# Reading a nanobody interface, one substitution at a time

The target is a transporter-associated domain-containing protein from an unclassified *Aureimonas*, and the sequence shown may be only one domain of it. The binder is a nanobody of 116 residues. Both chains are numbered sequentially from their first residue, not by an antibody scheme.

Target sequence: MRPAEAVSSAKRGIAELFVGESIQNLGLEEIEYSDDERVWHITLGFSRPWDDRRGLSNLLGADALANRHYRVVKVRDEDGAIISVKLRELN

Starting design: EVQLQASGGGLVQAGGSLRLSCAASRSLSEFFYMGWYRQAPGKQRELVASIFLGGTLRYPDSVKGRFAISRDNAENTVYLQMNSLKPEDTAVYYCNTLTRAGRDFWGQGTQVTVSS

The predicted pose of the binder on its target:
């Protein structure tokens, strides 16, 4: 499948996983392809509105706007099926 | 809006070489993916080479070892070096990008014809 199709599948998977949470600013952060697995590795970032309601000090400090969540979505190249959704490992 | 200009096609004898260029209207750092595809008459468009922002390369077996994709960030251009050309490489070649919004864009094709 084309990269744009894989991204669309990954975005749908995230939207379904977080149904009812009104996630915002869902965007592509990274994309890679694994030849061994025949799988796309698609990193998406998004914001959750309740994270922005933490104390006025967080909002005034502007760090609340940087509180994004990241997921690595594995998408099978053959049919676009979502294989897994995992937290991005940060070092 | 992203504009892609593909060029460098032409007529070449089997065993020859060509270098295709794809000039982008924006910095290549804004794209997560740059790829070359080809379509021969009566066939589906197929991947020929791709480069991801992080530098990972992908080639189908049909061209591996003969074709090489590269990029020049200073010139906002992606190249496809095609060596040891065969008549079955005859096709219209297209370049393609993927933006941060997850949308793809295509250049117009450039014809490559390999005579026996």
């Amino acid at each position: 499948m084309r990269p744009a199709e894989a991204v669309s599948s990954a975005k749908r998977g995230i939207a379904e996983l977080f149904v009812g949470e009104s996630i915002q600013n869902l965007g592509l952060e990274e994309i890679e392809y694994s030849d061994d697995e025949r799988v796309w590795h698609i990193t998406l970032g998004f914001s959750r509105p309740w994270d922005d309601r933490r104390g006025l000090s967080n909002l005034l400090g502007a760090d609340a706007l940087a509180n994004r969540h990241y997921r690595v979505v594995k998408v099978r190249d053959e049919d676009g099926a979502i294989i897994s959704v995992k937290l991005r490992e940060l070092n | 809006e992203v504009q892609l200009q593909a060029s460098g096609g032409g007529l070449v004898q089997a065993g020859g070489s060509l270098r295709l260029s794809c000039a982008a209207s924006r910095s290549l750092s804004e794209f997560f993916y740059m790829g070359w595809y080809r379509q021969a008459p009566g066939k589906q468009r197929e991947l020929v080479a791709s480069i991801f922002l992080g530098g990972t390369l992908r080639y189908p077996d049909s061209v591996k070892g003969r074709f090489a994709i590269s990029r020049d960030n200073a010139e906002n251009t992606v190249y496809l070096q095609m060596n040891s050309l065969k008549p079955e490489d005859t096709a219209v070649y297209y370049c393609n990008t993927l933006t941060r919004a997850g949308r793809d864009f295509w250049g117009q094709g450039t014809q490559v014809t390999v005579s026996s």

No laboratory affinity measurement supports anything below: the structures and the binding outcomes alike are computed predictions.

In its modelled pose, the starting nanobody sits against a target strand running from Gly27 to Tyr33 and a helix near the target's N-terminus. From CDR1, Phe32 lies against the target's Leu28, Glu29 and Ile31, while Tyr33 covers Pro3. From CDR2, Phe52 rests on Ile31, Glu32, Tyr33 and Trp40, Thr56 hydrogen-bonds to Glu32, and Arg58 pairs with Asp77 and also contacts Tyr33. From CDR3, Leu98 nestles among Ala4, Leu28 and Ile31, and Asp104 forms a salt bridge with Arg2.

Each mutant below is compared with the running best, which changes only when a mutant is predicted to bind better.

## F52Y

Would ordering F52Y give me a better binder than I have now? No, a worse one is predicted. Phe52, in CDR2, lies over the target's Ile31, Glu32, Tyr33 and Trp40. The tyrosine has no reliable modelled placement, so its contacts can't be read. Its extra hydroxyl may simply suit this largely greasy patch less well. The starting design stays.

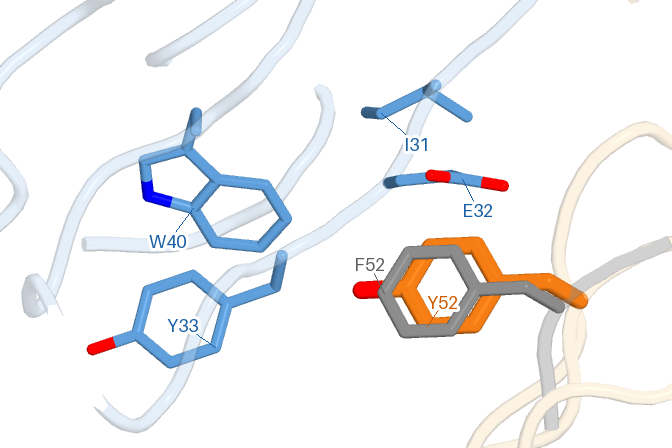
Close-up of F52Y, old side chain gray and new one orange, with the target's Ile31, Glu32, Tyr33 and Trp40 in blue. Each close-up shows one of several predicted models, with close polar atoms joined by dashes; the text follows the consensus of the predictions, so the two can differ.

## L98Q

Could L98Q cost the binder some of its grip on the target? No, the grip is predicted to stay about as before. In CDR3, Leu98 touches the target's Ala4, Leu28 and Ile31; Gln98 keeps the last two. Elsewhere, the binder's Phe32 gains Glu30 while Arg58 loses its hydrogen bond to Tyr33. Glutamine is polar but close to leucine in size, which may be why it is tolerated. The running best is unchanged.

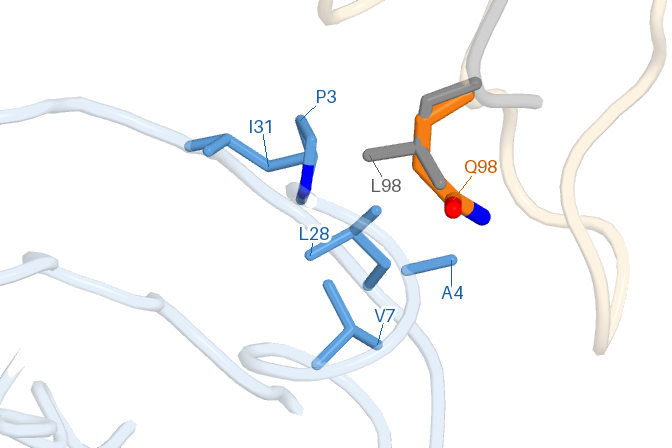
Close-up of L98Q with the target's Pro3, Ala4, Val7, Leu28 and Ile31.

## Y33M/R100I

True or false: with Y33M/R100I, the binder no longer binds the target as well as the running best. True; it is predicted to bind far less well. Tyr33 in CDR1 covers the target's Pro3, and Arg100 in CDR3 only grazes Leu28. Neither replacement is placed with confidence. Losing the tyrosine's aromatic ring may matter, but the two substitutions came together, so the blame can't be divided. The pair is dropped.

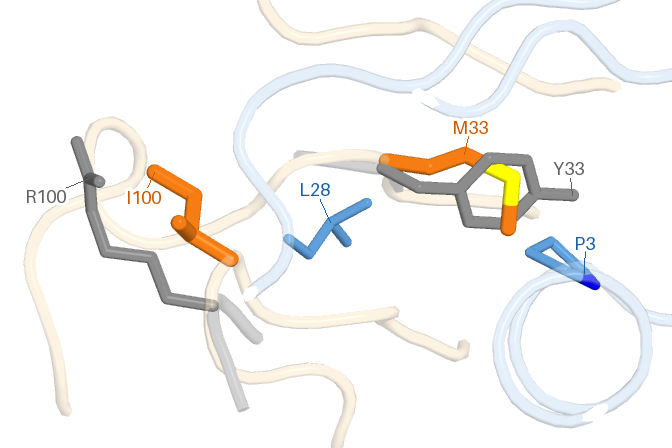
Close-up of Y33M/R100I, the mutant laid onto the earlier design's pose, with the target's Pro3 and Leu28.

## T56V/R58D

Tell me whether T56V/R58D leaves the binder binding the target better or worse than the running best. Much worse, by prediction. Both positions are in CDR2. Thr56 hydrogen-bonds to the target's Glu32, and valine's side chain cannot. Arg58 pairs with Asp77, where an aspartate would set negative against negative. That clash of charge is a likely contributor, though the model offers no trustworthy new contacts and the two effects remain tangled. The starting design stands.

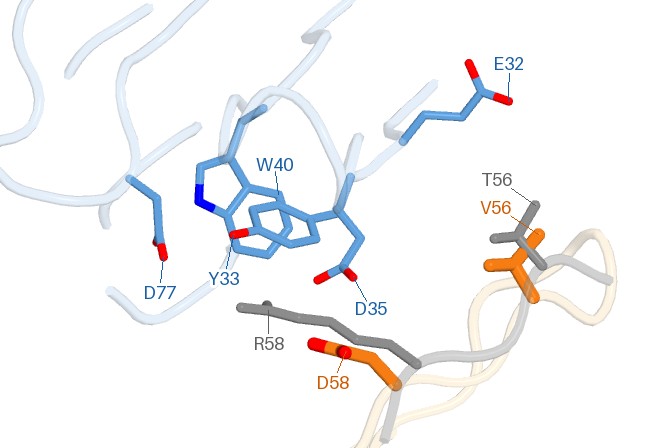
Close-up of T56V/R58D with the target's Glu32, Tyr33, Asp35, Trp40 and Asp77.

## F32L

Would ordering F32L give me a better binder than I have now? Yes, a better binder is predicted. In CDR1, Phe32 touches the target's Leu28, Glu29 and Ile31; Leu32 keeps Leu28 and Ile31 and meets Glu30 instead of Glu29. The binder's Arg100 side chain also gains a hydrogen bond to the backbone of Glu29. The smaller leucine may leave its neighbors more room. F32L joins the running best.

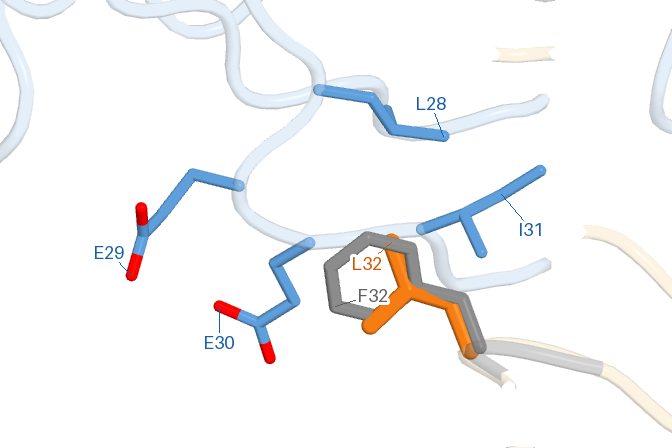
Close-up of F32L with the target's Leu28, Glu29, Glu30 and Ile31.

## G102K

Could G102K cost the binder some of its grip on the target? Yes, the grip is predicted to loosen. Gly102, in CDR3, makes only slight contact with the target's Ala4, Val7, Lys11 and Leu28. Lys102 reaches Val7 and hydrogen-bonds to Ser8, and the binder's Leu98 gains Pro3. More contacts, then, yet a poorer prediction. One possible reason is that the new positive charge arrives near the target's own Lys11. Glycine stays.

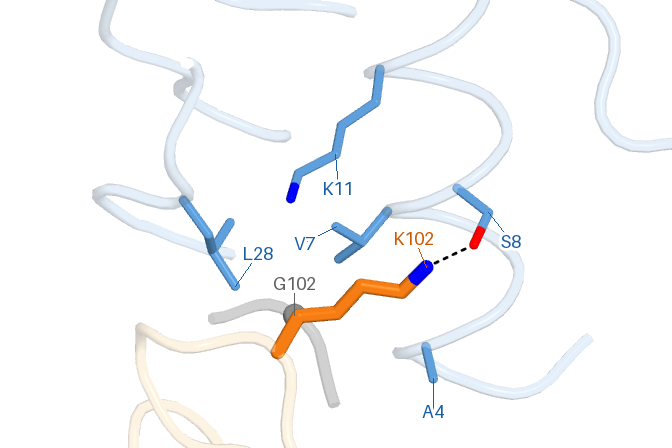
Close-up of G102K with the target's Ala4, Val7, Ser8, Lys11 and Leu28.

## G54R/L98W

True or false: with G54R/L98W, the binder no longer binds the target as well as the running best. True; the predicted loss is large. Gly54, in CDR2, lightly touches the target's Glu32, and Leu98 sits among Ala4, Leu28 and Ile31. Neither new side chain has a dependable position. Tryptophan may be too bulky for Leu98's place, but this mutant alone can't separate that from the effect of Arg54. Neither change is kept.

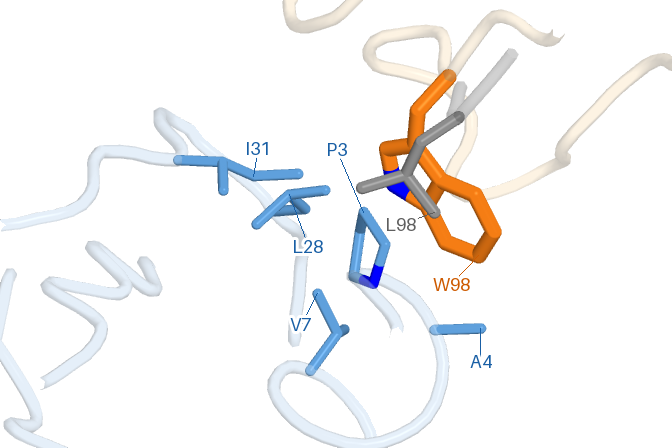
Close-up of L98W from the G54R/L98W mutant, with the target's Pro3, Ala4, Val7, Leu28 and Ile31.

## Y33R/R100G

Tell me whether Y33R/R100G leaves the binder binding the target better or worse than the running best. Far worse, the prediction says. Tyr33 covers the target's Pro3. Arg100 hydrogen-bonds to Leu28 backbone to backbone, and its side chain bonds to the backbone of Glu29. Glycine has no side chain to make that second bond, a plausible part of the loss. Arg33 also gives up the aromatic ring, and the shares can't be told apart. Both positions revert.

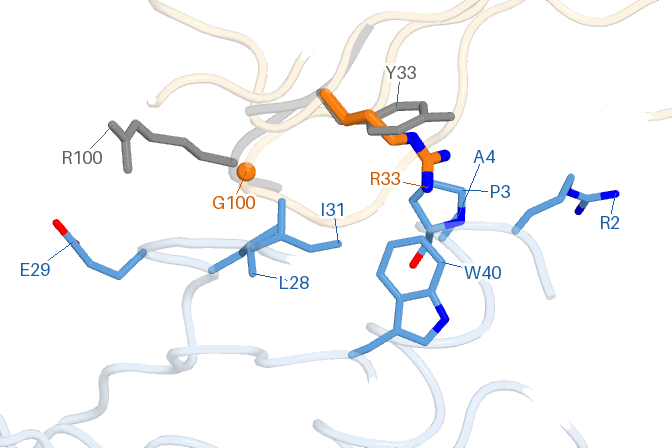
Close-up of Y33R/R100G, the mutant laid onto the earlier design's pose, with the target's Arg2, Pro3, Ala4, Leu28, Glu29, Ile31 and Trp40.

## F52W/L98P

Would ordering F52W/L98P give me a better binder than I have now? No, a far worse one is predicted. Phe52 rests on the target's Ile31, Glu32, Tyr33 and Trp40; Leu98 meets Ala4, Leu28 and Ile31. The model places neither replacement reliably. Trp52 is larger than phenylalanine, and proline is rigid enough to disturb the CDR3 loop. Either could do harm, and nothing here says which does. The running best holds.

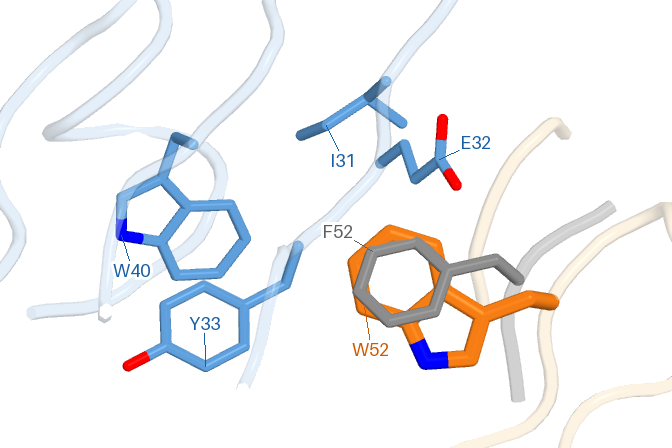
Close-up of F52W from the F52W/L98P mutant, with the target's Ile31, Glu32, Tyr33 and Trp40.

## D104L

Could D104L cost the binder some of its grip on the target? Yes, and the predicted loss is large. Asp104, in CDR3, lies against the target's Ala4 in the current model, and in the starting design it also paired with Arg2. Leu104 has no confident placement. Leucine carries no charge to offer the nearby arginine, which probably counts against it. Aspartate remains.

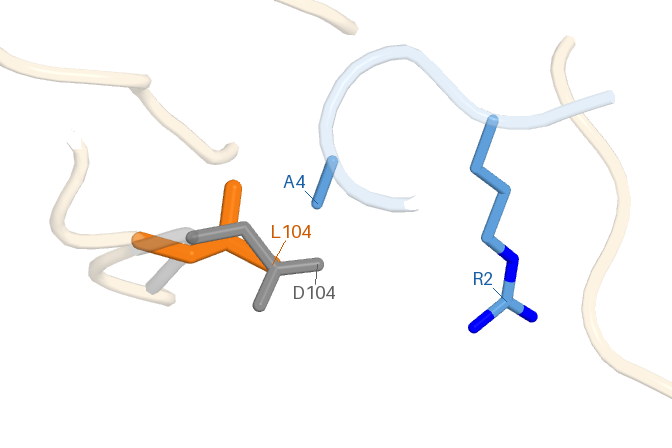
Close-up of D104L with the target's Arg2 and Ala4.

## G54T/D104E

True or false: with G54T/D104E, the binder no longer binds the target as well as the running best. False; it is predicted to bind better. Gly54 only brushed the target's Glu32, whereas Thr54 lies against it and hydrogen-bonds to it. Glu104 keeps Ala4 and forms a salt bridge with Arg2, perhaps helped by its longer side chain. Leu32's contact with Glu30 and Arg100's bond to Glu29 disappear. The gain belongs to the pair, with no way to split it. Both substitutions are carried forward.

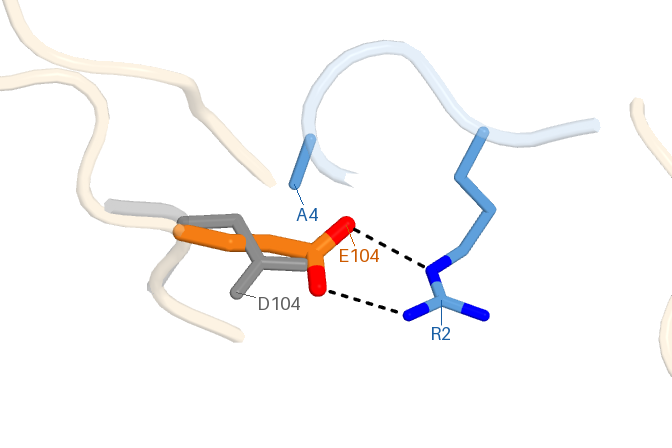
Close-up of D104E from the G54T/D104E mutant, with the target's Arg2 and Ala4.

## M34H

Tell me whether M34H leaves the binder binding the target better or worse than the running best. Neither; predicted binding looks about equal. Met34 is in CDR1 but has no steady contact with the target, and neither does His34. With nothing at the interface gained or lost at this position, a neutral result is unsurprising. Methionine stays.

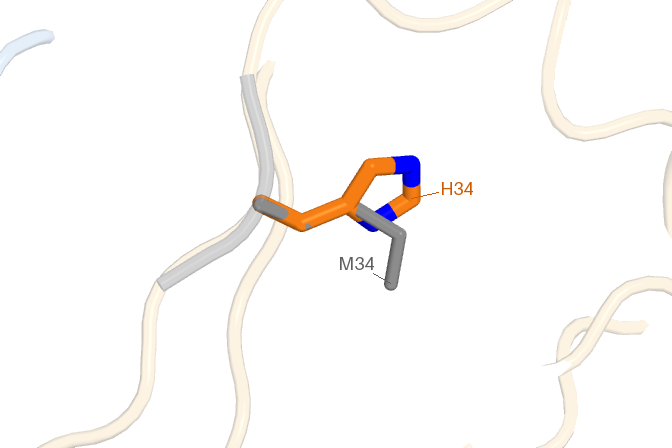
Close-up of M34H, where no target residue is close enough to be drawn.

## L98W

Would ordering L98W give me a better binder than I have now? No, a far worse one is predicted. Here the substitution stands alone. Leu98 touches the target's Ala4, Leu28 and Ile31, and Trp98 finds no reliable place among them. Bulk is the likely problem, since the similarly sized glutamine was tolerated here in the starting design. Leucine stays.

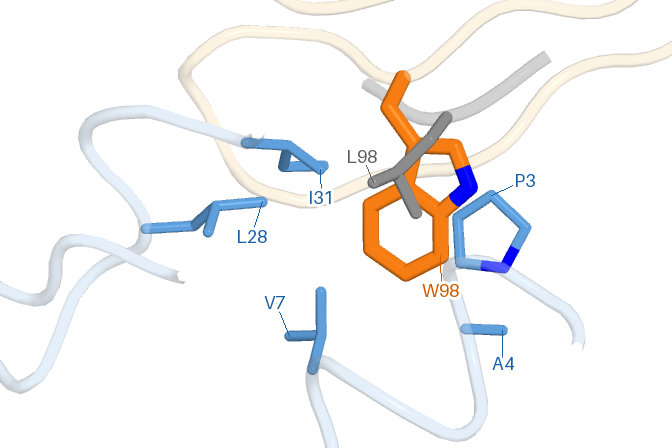
Close-up of L98W with the target's Pro3, Ala4, Val7, Leu28 and Ile31.

## F52Q

Could F52Q cost the binder some of its grip on the target? Yes, heavily, according to the prediction. Phe52 spreads over the target's Ile31, Glu32, Tyr33 and Trp40. Gln52 has no dependable modelled position. It is polar and lacks an aromatic ring, a poor exchange beside Ile31 and Trp40. Phenylalanine is retained.

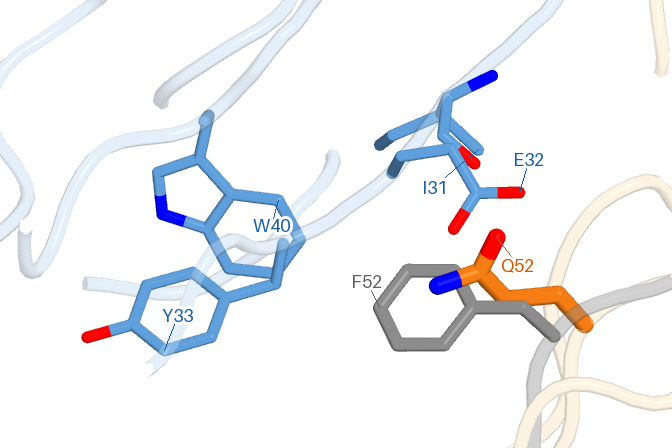
Close-up of F52Q with the target's Ile31, Glu32, Tyr33 and Trp40.

## G102W

True or false: with G102W, the binder no longer binds the target as well as the running best. False; better binding is predicted. Gly102 had only a faint contact with the target's Leu28. Trp102 covers Val7, Lys11, Leu26, Gly27, Leu28 and Leu44. Leu98 also gains Pro3, and the Arg100 side chain gains hydrogen bonds to the backbones of Leu28 and Glu29. A large, mostly nonpolar ring system appears to suit this greasy surface. G102W joins the running best.

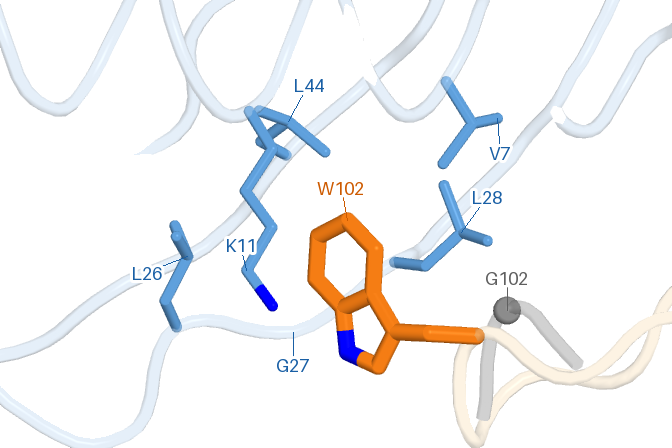
Close-up of G102W with the target's Val7, Lys11, Leu26, Gly27, Leu28 and Leu44.

## R58F/L98W

Tell me whether R58F/L98W leaves the binder binding the target better or worse than the running best. Far worse, by prediction. Arg58 pairs with the target's Asp77 and contacts Tyr33, also through a hydrogen bond; Leu98 now touches Pro3, Ala4 and Leu28. Neither replacement settles convincingly. Phe58 cannot make the salt bridge, but L98W was already very damaging alone in an earlier background, so Phe58's share is unknown. Both are left out.

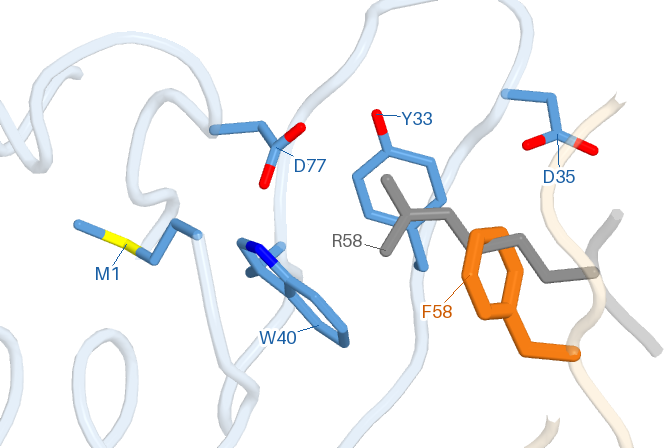
Close-up of R58F from the R58F/L98W mutant, with the target's Met1, Tyr33, Asp35, Trp40 and Asp77.

## L32F

Would ordering L32F give me a better binder than I have now? No, a far worse one is predicted. This restores the original residue. Phe32 touches the target's Leu28, Glu29, Glu30 and Ile31, more than Leu32 does. Yet Thr54 loses Glu30, Arg58 loses its hydrogen bond to Tyr33, and Arg100 loses its bond to the Leu28 backbone. The larger ring may disturb its neighbors, though these contacts don't fully explain so big a drop. Leucine stays.

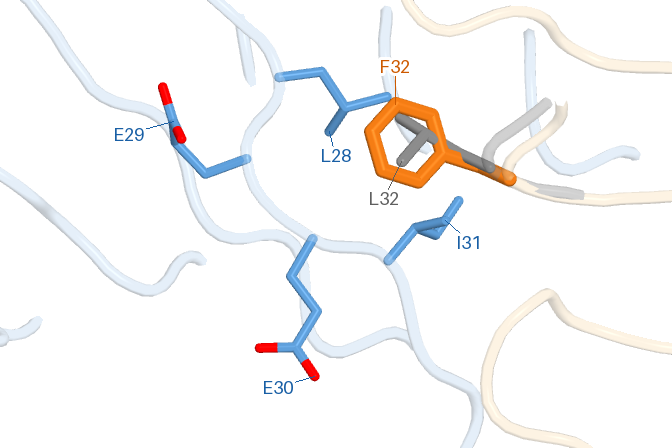
Close-up of L32F with the target's Leu28, Glu29, Glu30 and Ile31.

## F52Y, in the current background

Could F52Y cost the binder some of its grip on the target? Yes, the grip is predicted to loosen. This time Tyr52 is placed clearly, touching the same Ile31, Glu32, Tyr33 and Trp40 as Phe52. The one listed loss is Arg58's hydrogen bond to the target's Tyr33. The added hydroxyl again seems to bring no benefit, though the contacts only partly say why. Phenylalanine stays.

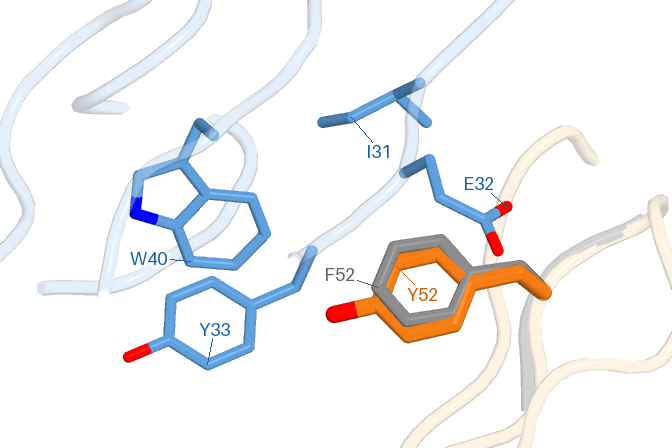
Close-up of F52Y with the target's Ile31, Glu32, Tyr33 and Trp40.

## The design that remains

The overall best is the G102W mutant, which carries F32L, G54T, D104E and G102W. It is predicted to bind far better than the starting design, with a confidently modelled interface.

Final design: EVQLQASGGGLVQAGGSLRLSCAASRSLSEFLYMGWYRQAPGKQRELVASIFLTGTLRYPDSVKGRFAISRDNAENTVYLQMNSLKPEDTAVYYCNTLTRAWREFWGQGTQVTVSS

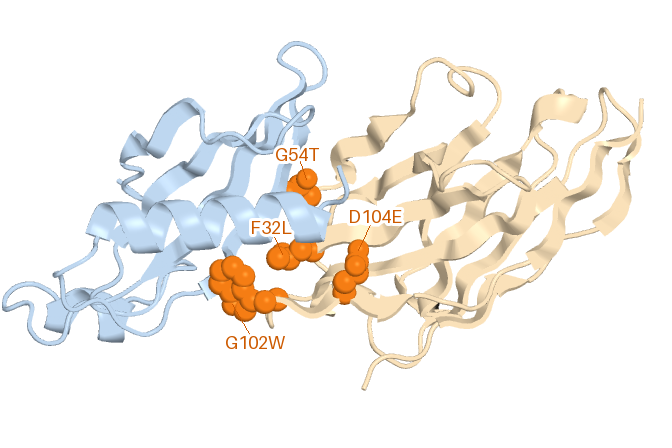
The whole final complex, target pale blue and binder pale orange, with the side chains that differ from the start as orange spheres.

## What this target wants from a binder

The predictions favor a greasy center with charged and polar contacts around it. At position 52, keep phenylalanine over the target's Ile31 and Trp40: tyrosine did worse twice, glutamine much worse, and tryptophan failed only alongside L98P. At 32, leucine is preferred to phenylalanine in both backgrounds tried. At 98, stay near leucine's size; glutamine was neutral, while tryptophan was very damaging. At 102, a broad aromatic side chain is favored over glycine, and lysine is not.

Around that center, match charge. An acid at 104 suits the target's Arg2, and leucine there is strongly disfavored; glutamate's edge over aspartate was seen only together with G54T. Arginine at 58 suits Asp77, and threonines at 54 and 56 can hydrogen-bond to Glu32, but the evidence at these three positions comes from paired substitutions. So does the case for keeping Tyr33 and Arg100. Position 34, away from the target, tolerated its one change.

Above all, avoid counting contacts as proof: G102K and L32F both added some at their own positions and were still predicted to bind less well.